# Nanobody mutations at a helical site on an AraC/XylS-type domain

An arginine flanked by tyrosine, alanine and leucine side chains marks the site studied on the target, an HTH araC/xylS-type domain-containing protein from Opitutaceae bacterium TSB47. All structures and effects described here come from computational prediction, not measurement.

Target sequence: MDAFDHVAALGHCLAARVLLVLAERHKPRTAAKRQLGDATLHRVTDYIEAHLGEKITLAMLAREARLSPNHFSVLFKATLGVTPEQYVLRARLLRAKALIETGSYTVNQVAYMTGFSDHSHLTVQFKRQFGVPPRAYLPRIRTT

Starting nanobody: EVQLVESGGGLVQAGGSLRLSCVASGIKFSELFLAWYRQPPGNERDWVATIDGIGTRYADSVKGRFTVSRDNAKNTLYLQMNSLEPEDTATYYCWDIFKRIWGQGTLVTVSS

Predicted structure:
């Protein structure tokens, strides 16, 4: 057991089951949420992953979370340590890297597939994140 | 296999300092999007600090006291914690946002 997956660990230990019950009894009745719940977080991040090649707005993400845009932004940052916009950019860069590594697409095709405006936009952001241009991740036996 | 291992926790008096480490293996450090979190006893995990290519960000409760840094040659993320207070008592974790991988955590106890 990885010991720090609290949900999985609580299912196998009597002491953990008692602690869970006590924690539930001591939850504040009116406390404002300080983070997105796990289900809401997964719903939002799954939405982002499904729409990387398309326009993603703060309003769309806040709707997935069933929160106002401002409240969503605060909770998202409190949960993940980055803004929703920064998360989307990084998810796009990871998808772009994976597509480039297949050798099946040009860098320009990858830019459009992953929601970047053009090749140059992808290249600038890619270098900033990974320290090298997209071409450095092409399979060695391919030229484009 | 990607693994994250935290270390450097321990017992320290209020006002003291401690330096935590998170060592990543099985992947290039540039491909991880790491953050420090902490879980106080009986409470939920709270975000503490993030470092990436754009810069660093801190929770309001630790600004000015904690500093996150990294050593790419050692694949290691650090959290320098100064001016520690009893409210900083927690298990500290590093976590990757996209791989959703937690380390085992390292316990920090700050006594009065």
């Amino acid at each position: 057991m990885d010991a720090f997956d609290h949900v999985a660990a609580l299912g196998h230990c009597l002491a953990a089951r008692v602690l869970l019950v006590l924690a539930e009894r001591h939850k504040p009745r009116t406390a404002a949420k300080r983070q997105l719940g796990d289900a809401t977080l997964h719903r939002v991040t799954d939405y982002i992953e499904a729409h990387l090649g398309e326009k993603i707005t703060l309003a769309m993400l806040a709707r997935e979370a069933r929160l106002s845009p401002n409240h969503f932004s605060v909770l998202f940052k409190a949960t993940l340590g980055v803004t929703p916009e920064q998360y989307v950019l990084r998810a796009r860069l990871l998808r772009a890297k994976a597509l480039i590594e297949t050798g099946s697409y040009t860098v320009n095709q990858v830019a459009y597939m992953t929601g970047f405006s053009d090749h140059s936009h992808l290249t600038v952001q890619f270098k900033r994140q990974f320290g090298v241009p997209p071409r450095a991740y092409l399979p060695r036996i391919r030229t484009t | 296999e990607v693994q994250l291992v935290e270390s450097g926790g321990g017992l320290v008096q209020a006002g003291g300092s401690l330096r935590l480490s998170c060592v990543a293996s099985g992947i290039k450090f540039s491909e991880l999007f790491l953050a420090w979190y902490r879980q106080p006893p009986g409470n939920e995990r709270d975000w503490v600090a993030t470092i990436d290519g754009i810069g660093t960000r801190y929770a309001d409760s630790v600004k000015g006291r904690f500093t996150v840094s990294r050593d790419n040659a050692k694949n290691t993320l650090y959290l320098q914690m100064n001016s520690l207070e009893p409210e900083d008592t927690a298990t500290y974790y590093c976590w990757d946002i996209f791989k959703r991988i937690w380390g085992q955590g390292t316990l920090v106890t700050v006594s009065s």

Numbering is sequential along each chain and follows no antibody scheme. The arginine, target Arg90, initially forms a salt bridge with binder Asp52 in CDR2 and lies against Phe33 in CDR1 and Phe98 in CDR3. The nanobody framework meets the target around Gln35 and from Thr79 to Gly81. Every mutation is in the binder, and each variant is built on and compared with the best design so far.

(1) Phe33→Trp is predicted to diminish binding. Phenylalanine rests against target Arg90, Leu94 and Gln129, whereas the variant cannot be placed reliably. The larger ring may fit poorly, but no contacts are available to confirm this.

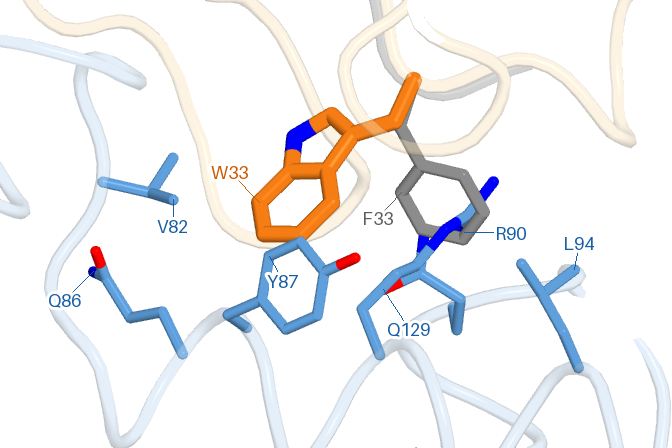
Phe33→Trp, with the old side chain in gray, the new one in orange and target residues, including Arg90, Leu94 and Gln129, in blue. Here and below, any dashes link polar atoms that lie close in one sampled model; a bond that most other predictions lack is treated as absent in the text.

(2) Glu31→Gln/Ile97→Val/Phe98→Tyr underperforms in silico. Originally, Glu31 pairs with target Lys97, Ile97 touches target Leu80 and Tyr87, and Phe98 covers target Tyr87, Arg90, Ala91 and Leu94. The mutations remove a charge, trim a nonpolar side chain and add a hydroxyl. No reliable pose emerges, and their effects cannot be separated.

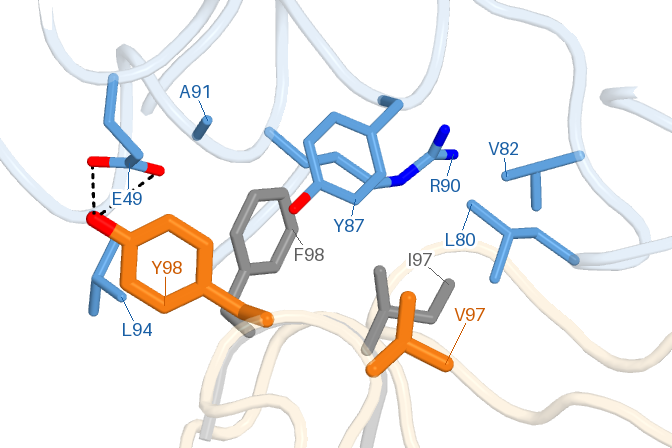
Phe98→Tyr and Ile97→Val near target Leu80, Tyr87, Arg90 and Leu94.

(3) Asp52→Phe is predicted to be neutral. The salt bridge to target Arg90 gives way to ring contacts with Val82 and Gln86. Binder Phe33 trades target Leu94 and Gln129 for Val82 and Tyr87, while binder Arg100 loses its hydrogen bond to target His42. Gains and losses may cancel, and the starting design stays.

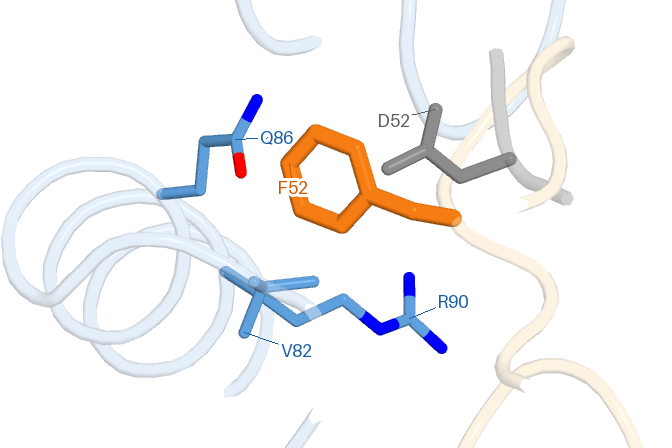
Asp52→Phe beside target Val82, Gln86 and Arg90.

(4) With Arg57→Asn, predicted affinity is much higher. Both residues hydrogen-bond to the backbone of target Gly81, but arginine also puts a positive charge near target Arg90. The neutral amide probably relieves that repulsion while preserving the bond. Asn57 is carried forward.

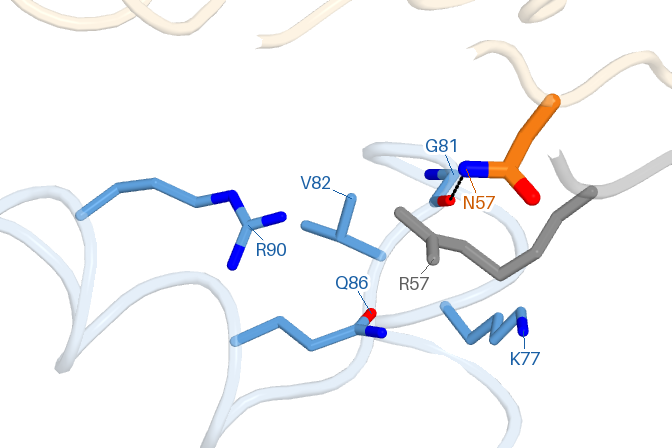
Arg57→Asn with target Gly81, Val82 and Arg90.

(5) Phe98→Ile lowers predicted affinity. The ring spans target Tyr87, Arg90, Ala91 and Leu94, of which isoleucine reaches only Tyr87. Although binder Ile97 picks up target Leu80, the shorter, branched side chain at position 98 seems unable to cover this helix face.

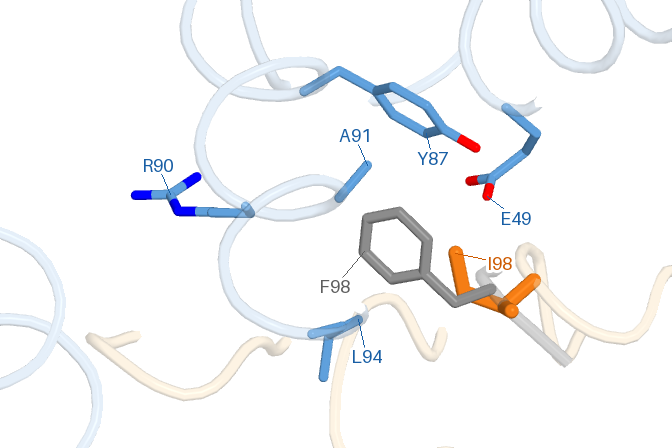
Phe98→Ile facing target Tyr87, Arg90, Ala91 and Leu94.

(6) Leu32→Gly leaves predicted binding essentially unchanged. Either residue only grazes target Gln129, suggesting that the leucine side chain contributes little in this pose. Leu32 is retained.

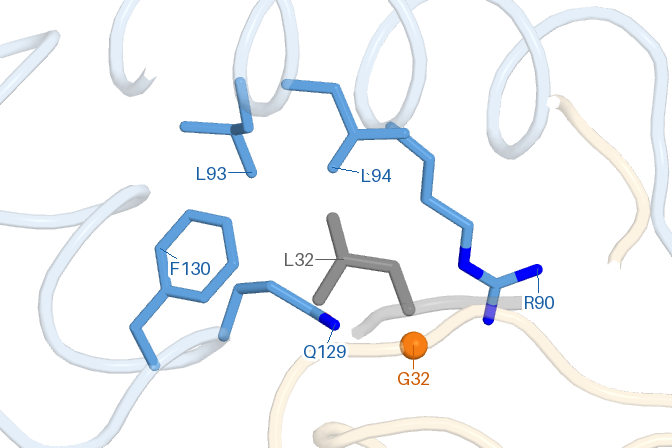
Leu32→Gly with target Arg90, Gln129 and Phe130.

(7) Leu32→Ala/Phe33→Leu/Phe98→Gln is predicted to be deleterious. The binder moves, and the Ala32 backbone bonds to target Arg90. Leu33 meets target Tyr87 and Arg90, whereas Phe33 has no consistent contact in the best design so far. However, Gln98 lacks the ring's contacts with target Arg90 and Ala91, and binder Asp52 loses its salt bridge. A polar amide may suit this patch poorly, though no single mutation can be blamed.

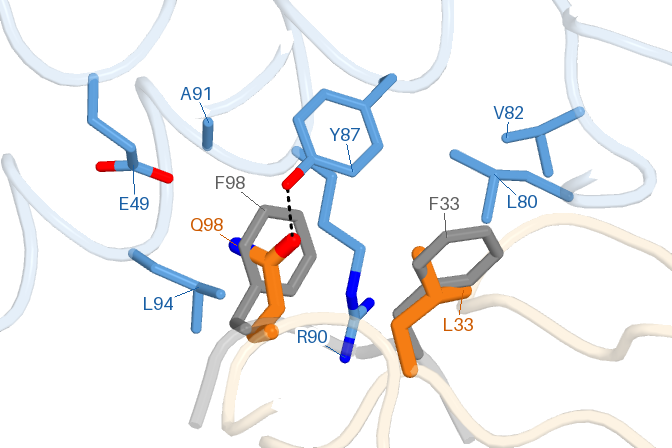
Phe98→Gln and Phe33→Leu near target Tyr87, Arg90, Ala91 and Leu94.

(8) With Ile97→Asp, the modelled interface deteriorates sharply. Isoleucine lies against target Tyr87, while aspartate merely brushes Leu80. The binder repositions and gains contacts elsewhere, but its Trp95 leaves target Leu80 and its Arg100 no longer bonds to target Thr45. The likely cause is the cost of placing a charge against a nonpolar surface.

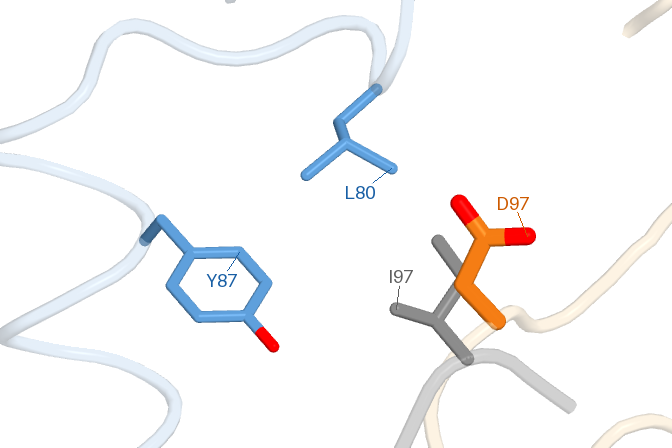
Ile97→Asp beside target Leu80 and Tyr87.

(9) Asp52→Phe, now alongside Asn57, is predicted to boost binding. The ring again exchanges the salt bridge with target Arg90 for contact with Val82 and Gln86. This time the pose changes: the binder's Leu32 backbone bonds to target Arg90, and its Ile97 and Arg100 settle against target Leu80 and His42, respectively. The contrast with variant 3 suggests that the ring's value depends on the residue at position 57. Phe52 is carried forward.

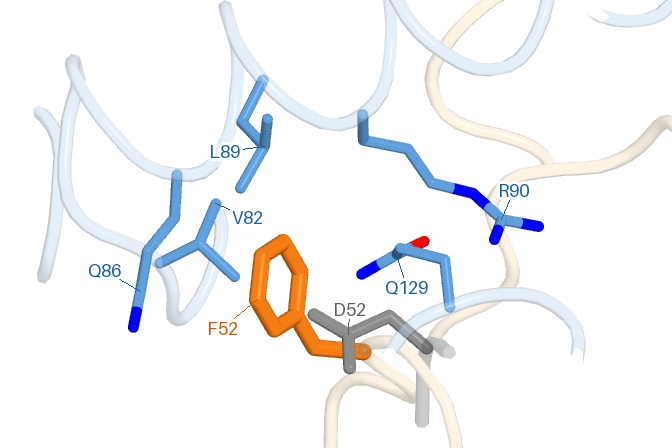
Asp52→Phe near target Val82, Gln86 and Arg90, with the old binder laid onto the new pose.

(10) Phe33→Trp, on this updated design, gives much lower predicted affinity. Tryptophan keeps target Val82 and Arg90 but swaps Tyr87 for Gln86. In the altered pose, binder Leu32 loses its bond to target Arg90, binder Ile97 leaves target Tyr87, and binder Thr50 switches its hydrogen bond from the backbone of target Leu80 to that of Gly81. Together with variant 1, this suggests that an indole is too bulky here.

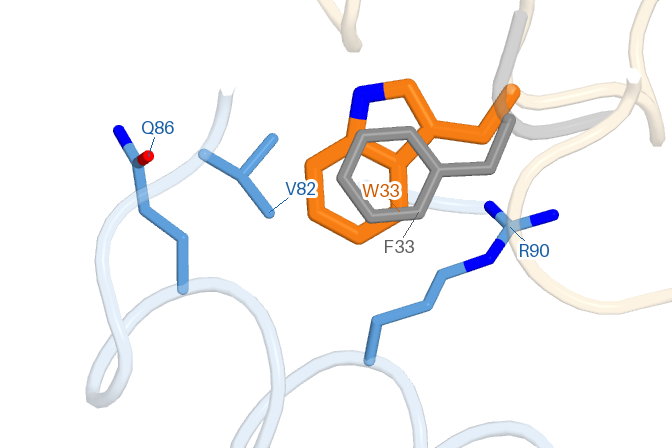
Phe33→Trp near target Val82, Gln86 and Arg90, with the old binder superimposed on the new pose.

(11) Phe52→Leu performs about equally in silico. The binder shifts, and leucine only skims target Val82, Gln86 and Arg90, where the ring lay against the first two. The contacts do not explain why this looser fit is tolerated. Phe52 stays.

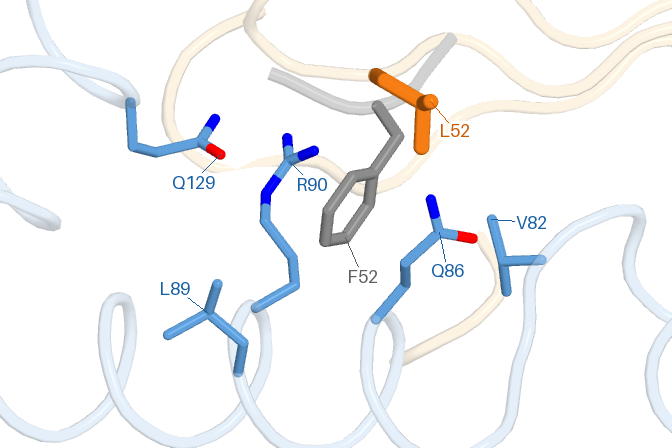
Phe52→Leu with target Val82, Gln86 and Arg90.

(12) Leu32→Phe is predicted to weaken binding. The ring gains contacts with target Arg90, Leu94, Gln129 and Phe130, but the binder moves and the backbone hydrogen bond to Arg90 disappears. The added packing apparently fails to compensate.

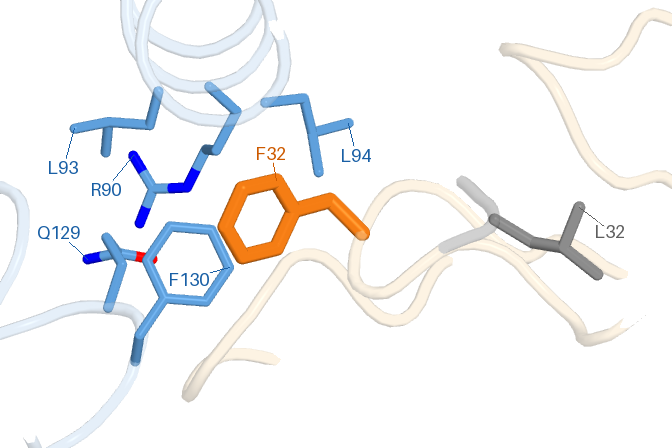
Leu32→Phe among target Arg90, Leu94, Gln129 and Phe130, with the old binder overlaid on the new pose.

(13) Phe29→Val/Phe52→Trp/Ile101→Leu underperforms the best design so far in silico. Trp52 touches target Val82 and Gln86, as phenylalanine does, and binder positions 29 and 101 make no lasting target contact before or after. The pose changes, but the contacts do not identify a cause.

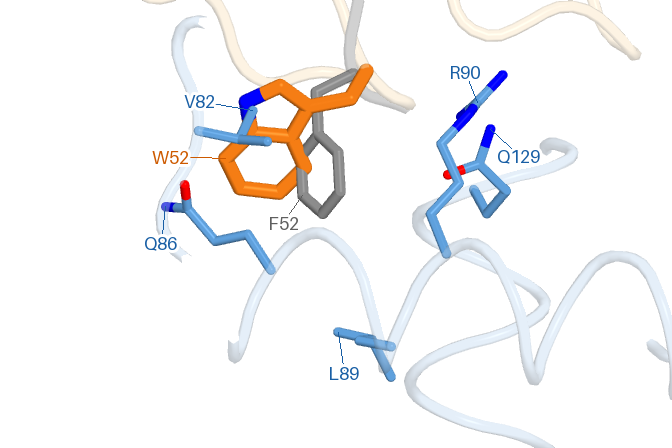
Phe52→Trp beside target Val82, Gln86 and Arg90.

(14) With Glu31→Asp/Trp95→Phe/Phe98→Met, the modelled interface improves. In an adjusted pose, Asp31 gains a salt bridge to target Lys97 while remaining near the like-charged Glu101. Neither residue at binder position 95 holds a steady contact. Met98 keeps target Tyr87, Ala91 and Leu94 and gives up Arg90, so its flexible chain appears to cover the helix better than isoleucine does. No mutation can be credited alone, and all three are carried forward.

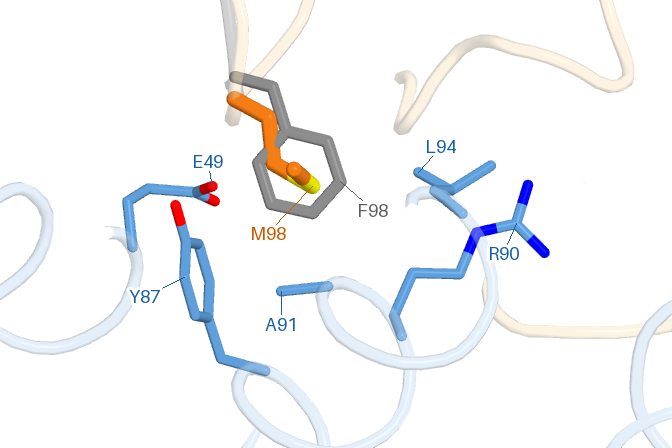
Phe98→Met facing target Tyr87, Ala91 and Leu94.

(15) Predicted affinity for Ser30→Ala/Asp31→Glu/Arg100→Asp is lower. Ala30 gains a backbone bond to target Arg90, and Glu31 keeps the salt bridge to target Lys97. Binder Arg100 lies against target His42, bonds to Thr45 and pairs with Asp46, whereas Asp100 only hydrogen-bonds to His42. Charge reversal near target Asp46 is a plausible cause, but it is not tested alone.

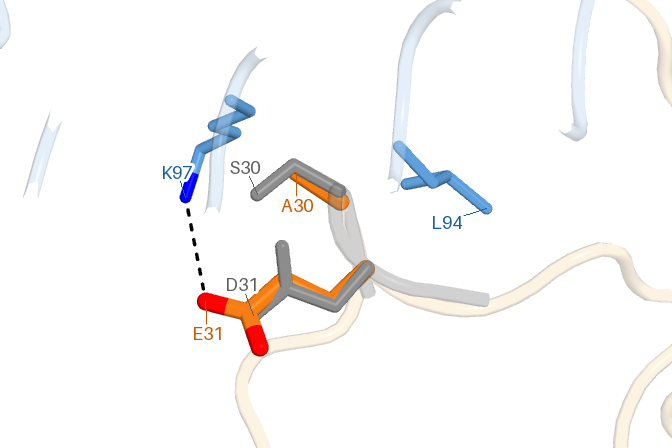
Ser30→Ala and Asp31→Glu near target Leu94 and Lys97, with the old binder laid onto the new pose.

(16) Leu32→Tyr is predicted to be deleterious. The backbone bond to target Arg90 is lost, and tyrosine makes only glancing contact with target Gln129. Binder Thr50 and Phe52 also part from target Val82 and Gln129, respectively. As in variant 12, an aromatic side chain may pull the loop backbone out of bonding position.

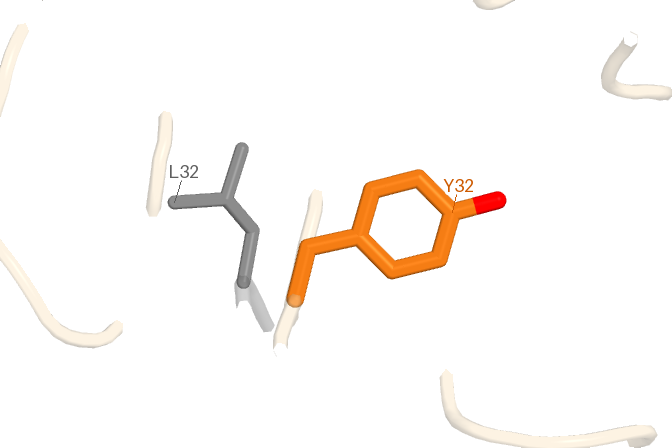
Leu32→Tyr, with no target residue near enough to be drawn.

(17) Thr50→Met is predicted to diminish binding greatly. Both residues touch target Gly81 and Val82, but only threonine hydrogen-bonds to the Leu80 backbone. The binder shifts and makes some new contacts, yet its Leu32, Trp47 and Phe52 lose interactions with target Arg90, Leu80 and Val82, respectively. A small hydroxyl-bearing residue probably suits this close approach better than a long nonpolar one.

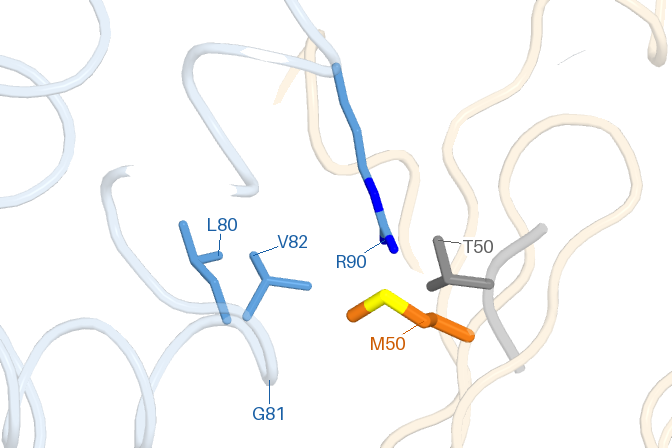
Thr50→Met beside target Leu80, Gly81 and Val82.

The best design overall is variant 14, which carries Glu31→Asp/Asp52→Phe/Arg57→Asn/Trp95→Phe/Phe98→Met. It far outperforms the starting nanobody in silico, and its interface is predicted with confidence.

Final nanobody: EVQLVESGGGLVQAGGSLRLSCVASGIKFSDLFLAWYRQPPGNERDWVATIFGIGTNYADSVKGRFTVSRDNAKNTLYLQMNSLEPEDTATYYCFDIMKRIWGQGTLVTVSS

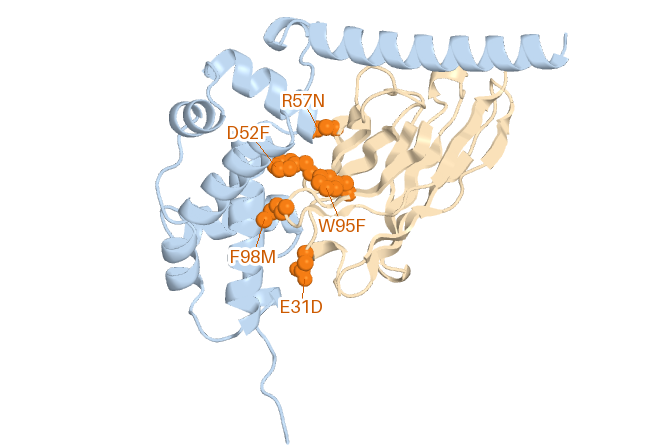
The whole final complex, with the target in pale blue, the binder in pale orange and side chains that differ from the start as orange spheres.

The predictions favor nonpolar coverage of the target surface formed by Leu80, Val82, Tyr87, Ala91 and Leu94. On the binder, this means phenylalanine at 33, isoleucine at 97 and a side chain with reach, such as methionine or phenylalanine, at 98. Phenylalanine or leucine serves at 52 once Asn57 is present.

Around this patch, the favored models use binder Thr50 and Asn57 to hydrogen-bond to the target backbone, and the Leu32 backbone to engage target Arg90. They also pair an acidic residue at 31 with target Lys97 and arginine at 100 with target Asp46, although no variant isolates either pair.

The predictions disfavor arginine at 57, near target Arg90, as well as aspartate at 97, isoleucine at 98, tryptophan at 33, methionine at 50 and aromatic rings at 32. Added bulk appears unhelpful where it displaces the backbone hydrogen bonds, even when it creates new contacts.